# Shaping a minibinder for a DUF6950 domain-containing protein

A tryptophan in a loop is the most distinctive residue of this site on our target, a DUF6950 domain-containing protein. The first and second helices of a 64-residue minibinder gather around its ring.

Target sequence: MADPDWSHHCGDLWRAHVLAATGRDICDIVGPSPRRARDWVAMMRRLGVRDMAGVIAAVHGLAIDTRRARRGDIVQIGWAIGVCRGELAEFYGGVMVPAKRTERAWQLQTLLHILPFRSNNSLPALH

Starting binder: MIKVENISKEQLKELLGEDANLFPIEANLVLSTYVTENIGKVKTIEQIKEDLKRYLKKFKKDVW

Predicted structure:
């Protein structure tokens, strides 16, 4: 039985997937990738969230009905975060679970950002 | 025996126990990590309790 590993987690799957699919790095939104449990705690406190679903929502906005999840959308079963692949969803370690078992989803293409002033003015110029 | 991802959030919090002496954020993180790393595995409730004790011990070392 492997020891817990706070440096390799569902956040890694999420980050890599979003980067590959959209070209956007979630760390620009939520801060540096955690390497220790203390980093995760600091991130959640900074974001004002209590769990991983809160961190995901800080990036992708409000959850949607999991039945509306499309390939590439972020999904959740209990505490675990994964990626919808169609009929199956992929979780940590390449574990595939039927997508119908997921309980919550977020749209991959919704990427929130915090703008310092007049939020919408800078988006077209600063891709 | 039960698949780890099928245990309710409430039951997992009970198995972690009040002895953990964790803030809510910390408890959520321990449980999230455990379920994530063990998704798809089939375990008894006693195995899950022992696993959570090990995760808690490692978490406390990593936080402190």
């Amino acid at each position: 039985m492997a020891d817990p590993d706070w440096s390799h987690h569902c956040g890694d799957l999420w980050r890599a997937h979003v980067l590959a699919a959209t070209g956007r790095d979630i760390c620009d939104i939520v801060g540096p990738s955690p390497r220790r449990a203390r980093d995760w705690v600091a991130m959640m406190r900074r974001l004002g969230v209590r769990d991983m679903a809160g961190v995901i929502a800080a990036v992708h906005g409000l959850a949607i009905d999991t039945r509306r999840a499309r390939r590439g959308d972020i999904v959740q079963i209990g505490w675990a975060i994964g990626v919808c692949r169609g009929e199956l969803a992929e979780f940590y370690g390449g574990v595939m679970v039927p997508a119908k078992r997921t309980e919550r989803a977020w749209q991959l293409q919704t990427l929130l950002h915090i703008l310092p002033f007049r939020s919408n003015n800078s988006l077209p110029a600063l891709h | 025996m039960i698949k780890v991802e099928n245990i309710s959030k409430e039951q997992l919090k009970e198995l972690l126990g009040e002895d953990a002496n964790l803030f809510p954020i910390e408890a959520n993180l321990v449980l999230s990590t455990y379920v994530t790393e063990n998704i798809g595995k089939v375990k008894t409730i006693e195995q899950i309790k022992e696993d959570l004790k090990r995760y808690l011990k490692k978490f406390k070392k990593d936080v402190w």

This tryptophan is target W79. Another, target W6, meets binder helices 2 and 3. All structures and outcomes here are computed predictions, plausible but never measured. Each mutant is compared with the template, meaning the best design so far, and mutations always refer to the binder.

## 1. I39->L

Binder I39 sits in a loop and rests against target F91, V95 and V97. Against the template, the mutant ties on predicted affinity. Leucine reaches the same residues, so this hydrophobic patch seems to accept either isomer. The template keeps I39.

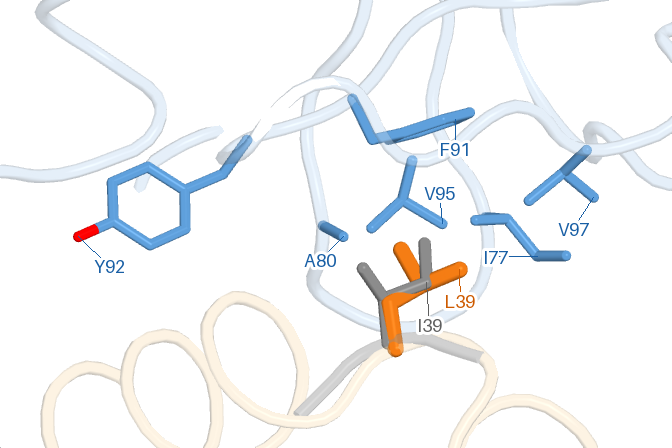
I39->L, with the old side chain gray, the new one orange, and target residues including F91, V95 and V97 blue. In every panel, a dashed line is a polar contact in that particular model; the text counts only contacts that most of the models share.

## 2. L31->F

Binder L31, in helix 2, lies against target W79. The mutation gives about the same predicted affinity and is not kept. Phenylalanine also meets W79, while binder K13 loses touch with it, so the larger ring may simply trade contacts.

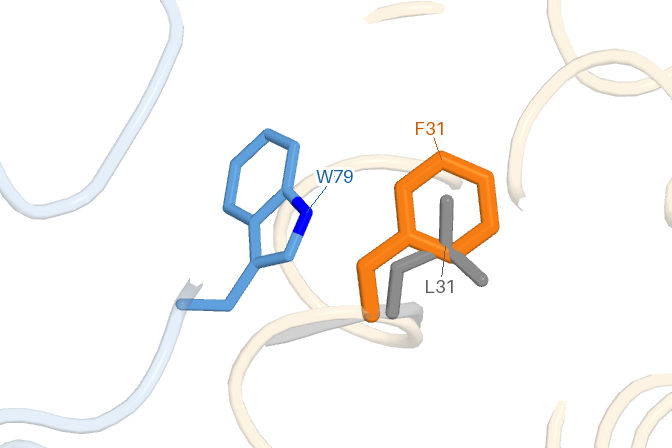
L31->F beside target W79.

## 3. N28->F/I39->W

Binder N28, in helix 2, hydrogen-bonds to the backbone of target R50 and touches D51 and W79. Binder I39 covers the patch around target F91. The mutant's predicted grip loosens greatly, and neither new residue can be placed reliably. Crowding or loss of the hydrogen bond is plausible, but we cannot blame either mutation alone.

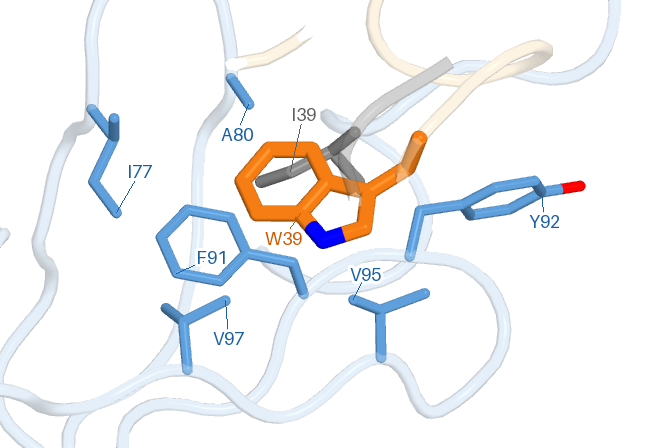
I39->W near target F91, Y92, V95 and V97.

## 4. K9->R

Binder K9, in helix 1, touches target G78 and W79, close to the like charge of R104. Under K9->R, the interface is expected to become neither stronger nor weaker. Arginine stays on W79 and forms a salt bridge with target D51. Contacts lost by binder L29 and R54 may offset this, and the template keeps K9.

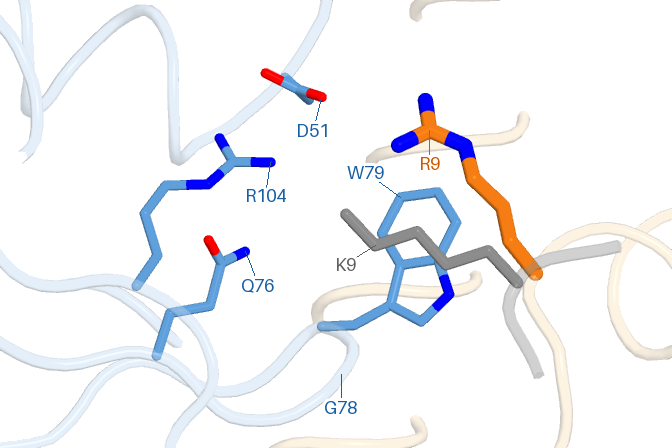
K9->R among target D51, G78, W79 and R104.

## 5. N28->S

We return to binder N28, with its hydrogen bond to the target R50 backbone and its contacts with D51 and W79. This mutant beats the template on predicted affinity. Serine preserves all those interactions, and binder K58 gains a salt bridge with target D3. A shorter polar side chain may make the same bond with an easier fit. N28->S is carried forward.

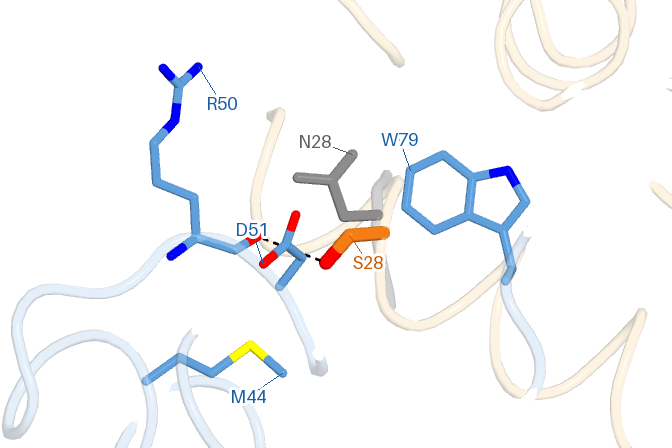
N28->S among target M44, R50, D51 and W79.

## 6. K58->F

Binder K58, in helix 3, lies against target D3 and P4 and pairs with the charge of D3. The result is parity in predicted affinity, so the template stands. Phenylalanine keeps the packing without the salt bridge, suggesting that this charge pair adds little.

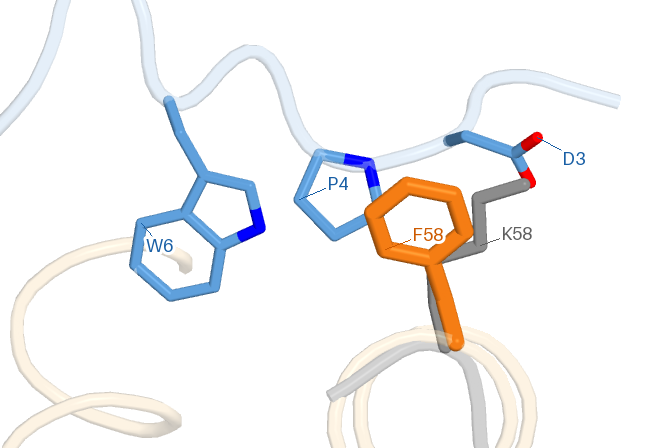
K58->F near target D3, P4 and W6.

## 7. W64->N

Binder W64 ends the chain and has no stable contact with the target. The mutant's modelled grip tightens. Asparagine only grazes target R36 and R38, although nearby binder D62 settles against R36. The contacts explain little; perhaps a small polar residue suits this chain end better than an idle aromatic ring. W64->N joins the template.

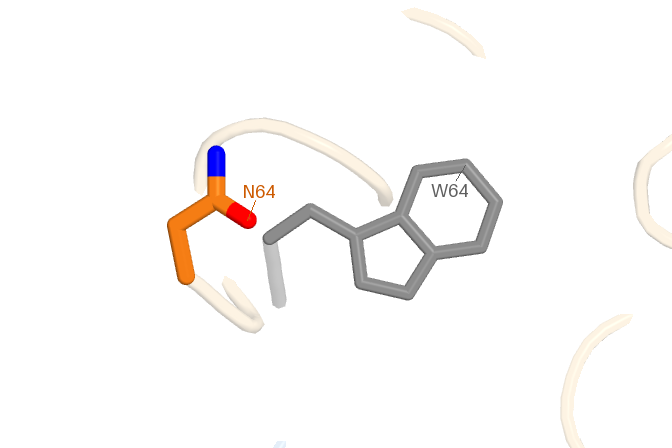
W64->N, with no target residue near enough to be drawn.

## 8. D62->P

Binder D62, late in helix 3, touches target W6, R36 and A37, with a salt bridge to R36 and hydrogen bonds to R36 and A37. Under D62->P, the interface is predicted to become far weaker. No dependable placement emerges. Proline lacks an amide hydrogen and restricts the backbone, so it probably distorts the end of the helix.

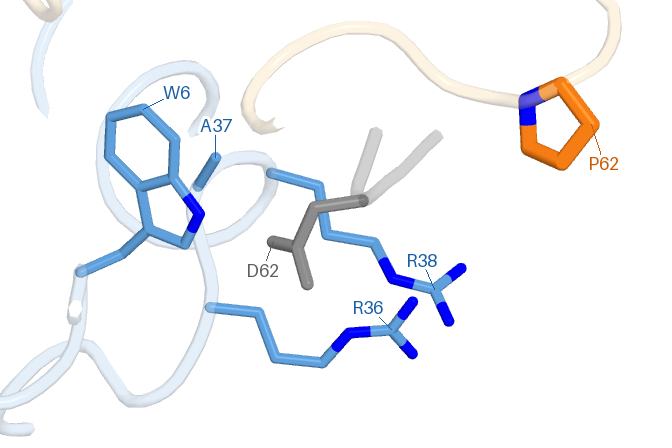
D62->P laid onto the earlier design's pose, near target W6, R36, A37 and R38.

## 9. D62->A

Alanine now replaces the same aspartate, which meets target W6, R36 and A37. The mutant is level with the template on predicted affinity and is not kept. The salt bridge disappears, but the alanine backbone hydrogen-bonds to target R38. Backbone geometry appears to matter more here than charge.

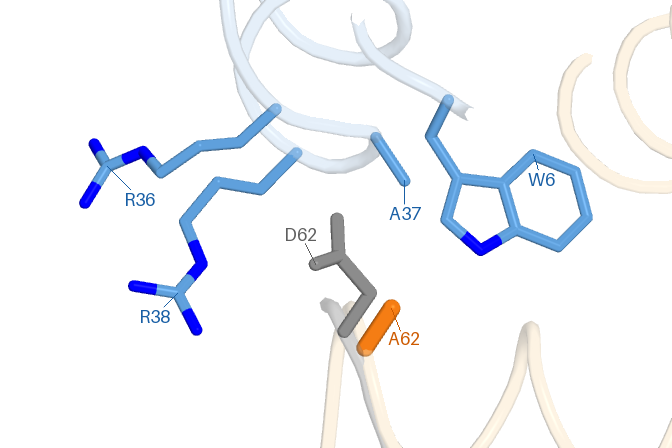
D62->A near target W6, R36, A37 and R38.

## 10. P24->L

Binder P24, early in helix 2, leans on target R50. The mutation brings a large loss of predicted affinity. Leucine finds no lasting partner, binder S32 loses its hydrogen bond to the target W79 backbone, and binder E37 leaves target H9. Proline may set the start of this helix and so position the residues along it.

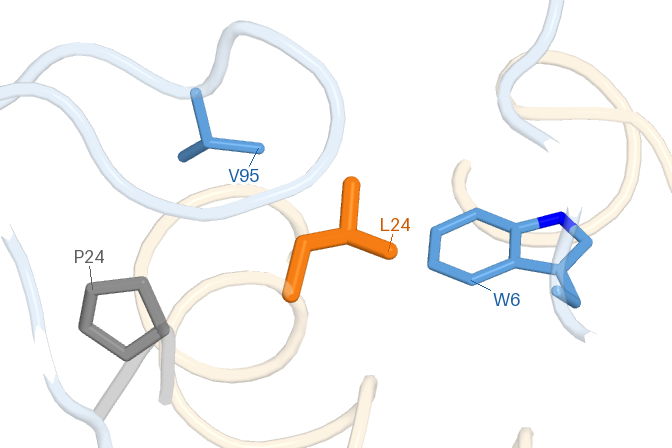
P24->L, with the old binder laid onto the new pose and target W6 and V95 drawn.

## 11. K9->H

Binder K9 still reaches target G78 and W79, near R104. The mutant's predicted grip loosens. Histidine retains only W79, and binder S32 loses its bond to that residue's backbone. Since arginine is tolerated, the position may prefer a long, flexible, positive side chain.

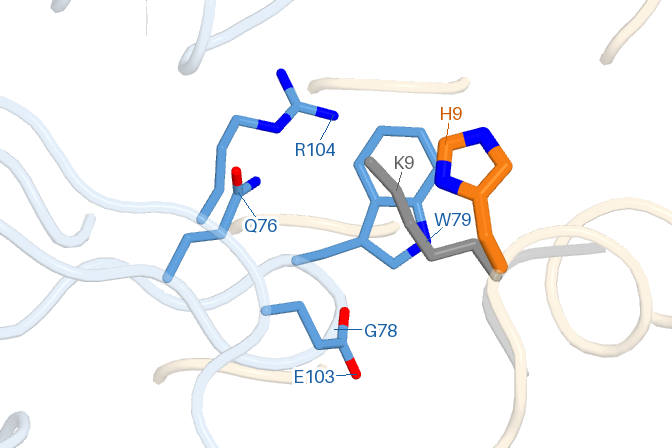
K9->H among target Q76, G78, W79 and R104.

## 12. L29->V/K58->S

In the template, binder L29 of helix 2 contacts target W40, V41 and M44, while binder K58 touches target P4 and forms its salt bridge with D3. Under these mutations, the interface is expected to become stronger. Valine nestles among target W6, A37, W40 and M44. Serine keeps P4 and hydrogen-bonds to W6. Closer engagement of W6 is a likely reason, though neither mutation is tested alone. Both are carried forward.

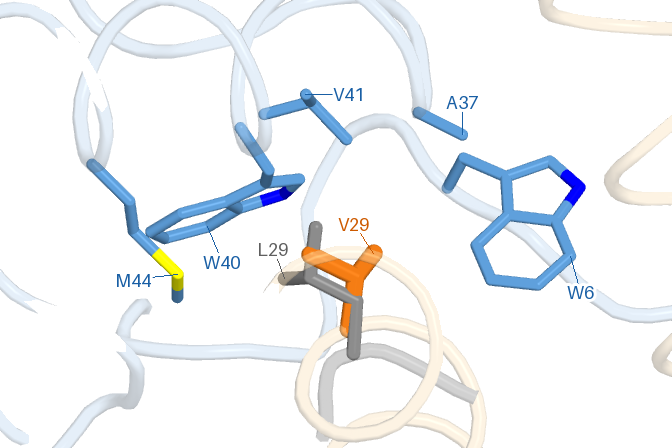
L29->V among target W6, A37, W40, V41 and M44.

## 13. D62->F

Binder D62 continues to touch target W6 and bond to R36 and A37. The mutant loses to the template on predicted affinity. Phenylalanine merely brushes target W6 and R38. Alanine removes the charge without evident cost, so bulk is the likelier problem.

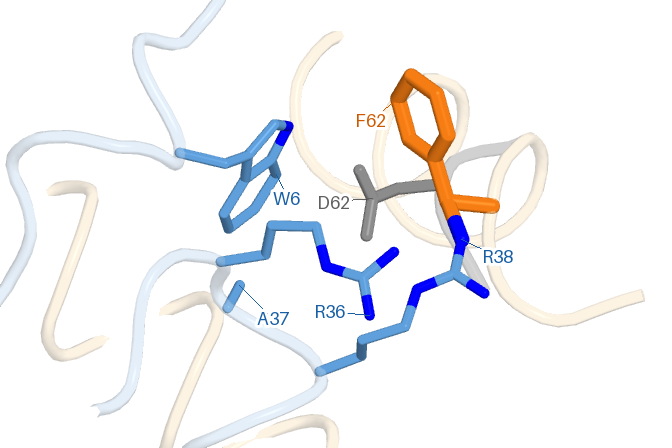
D62->F near target W6, R36, A37 and R38.

## 14. E5->P

Binder E5, in the loop before helix 1, rests on target I77. Predicted affinity falls steeply. Proline only skims I77 and G78, binder N6 loses its hydrogen bond to target R101, and binder K9 leaves G78. The constrained backbone probably redirects the whole segment.

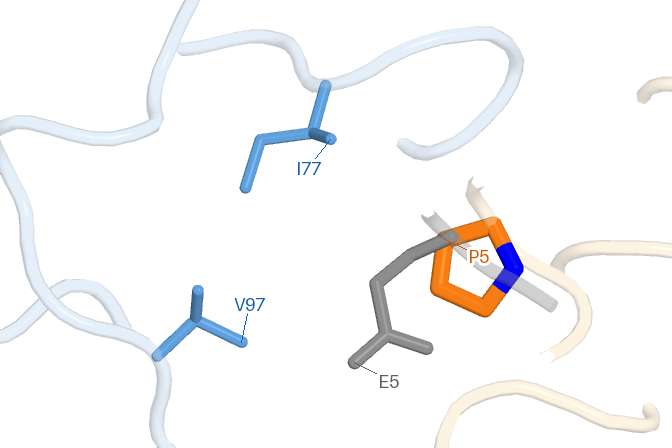
E5->P near target I77 and V97.

## 15. D51->M

Binder D51, in helix 3 and distinct from target D51, has no persistent target contact in the template. The mutant's computed grip loosens. Methionine reaches target M1, but binder R54 loses its hydrogen bond to the target A2 backbone. Touching a probably mobile chain end may be poor compensation.

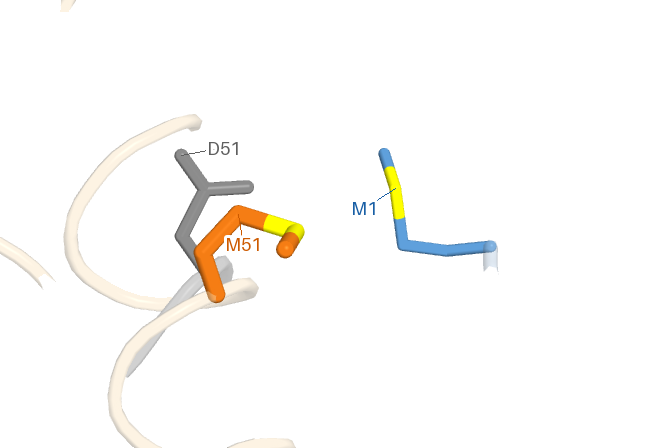
Binder D51->M beside target M1.

## 16. I39->V/F59->M

Binder I39 spans target F91, V95 and V97, and binder F59, in helix 3, meets target W6, A37 and V41. With both mutated, the interface is predicted to become much weaker. Valine reaches only F91, while methionine keeps the partners of the ring it replaces. Poorer hydrophobic coverage may be responsible, but the two effects cannot be separated.

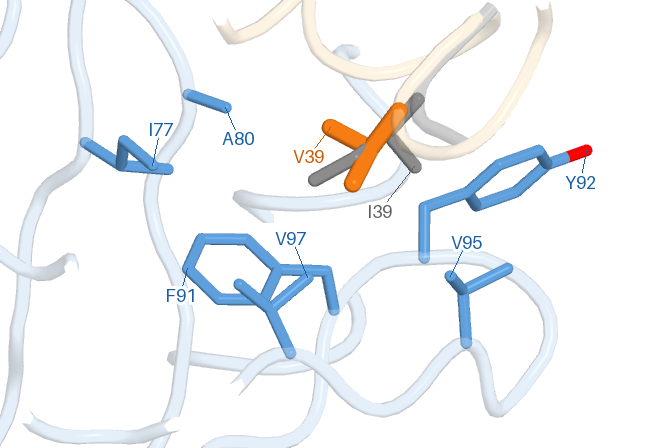
I39->V near target F91, Y92, V95 and V97.

## 17. K13->F

Binder K13, in helix 1, lies along target W79. The mutant trails the template on predicted affinity. Phenylalanine also touches W79, so the contacts do not explain the loss.

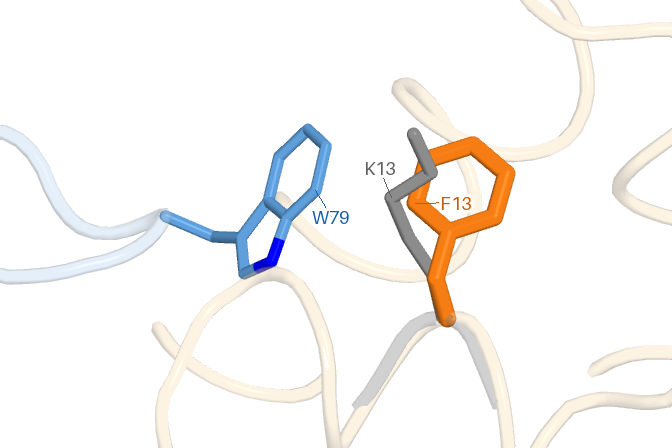
K13->F beside target W79.

## 18. L12->N/L31->G

Binder L12 in helix 1 and L31 in helix 2 both press against target W79. The pair of mutations gives a large loss of predicted affinity. Asparagine still meets W79, but glycine hardly does, and binder K13 loses contact with it. The changes probably thin the hydrophobic shell around the ring, and glycine may also destabilize its helix. Their separate shares are unknown.

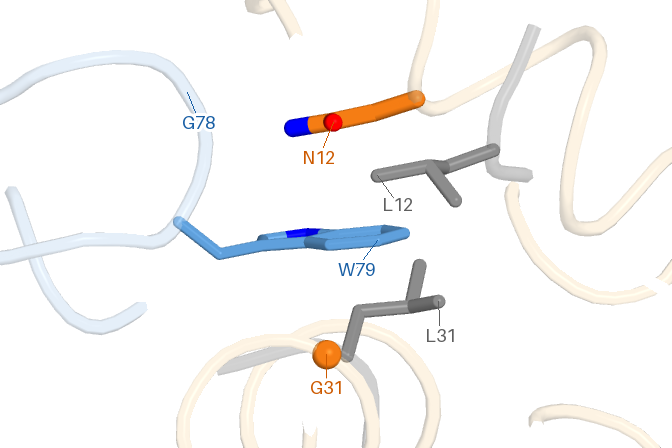
L12->N/L31->G near target G78 and W79.

## What the target wants from a binder

The best design is mutant 12, which carries N28->S/L29->V/K58->S/W64->N. It is predicted to bind far better than the starting design, with a confidently modelled interface.

Final binder: MIKVENISKEQLKELLGEDANLFPIEASVVLSTYVTENIGKVKTIEQIKEDLKRYLKSFKKDVN

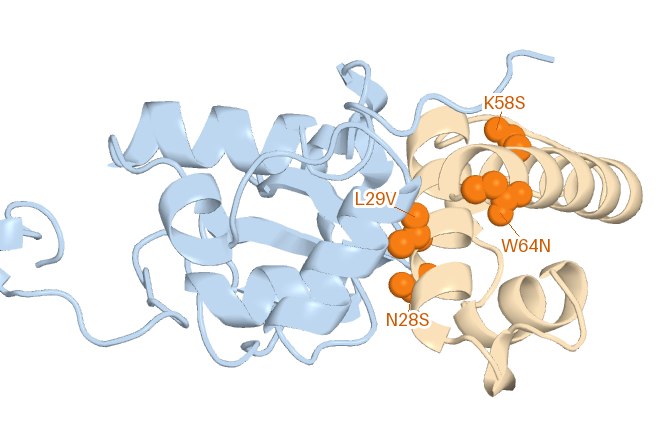
The final complex, with the target pale blue, the binder pale orange, and side chains that differ from the start as orange spheres.

The predictions favor surrounding both of the target's loop tryptophans. Around W79, they favor aliphatic binder L12, L31 and V35 together with the long side chains of K9 and K13, though arginine at 9 and phenylalanine at 31 are tolerated. Around W6, they favor compact V29 and hydrogen-bonding S58 as a pair, alongside F59.

Elsewhere, the models prefer a small hydrogen-bond donor at binder position 28, facing the target R50 backbone, and isoleucine or leucine at 39, over target F91, V95 and V97. Position 62 accepts aspartate or alanine, and the chain end does better with asparagine than with tryptophan.

The predictions argue for keeping proline at binder position 24 and avoiding it at 5 and 62. They also disfavor histidine at 9, phenylalanine at 13 or 62, and methionine at 51. Among paired changes, they disfavor large aromatics at 28 and 39, valine at 39 with methionine at 59, and stripping the leucines at 12 and 31 from around target W79.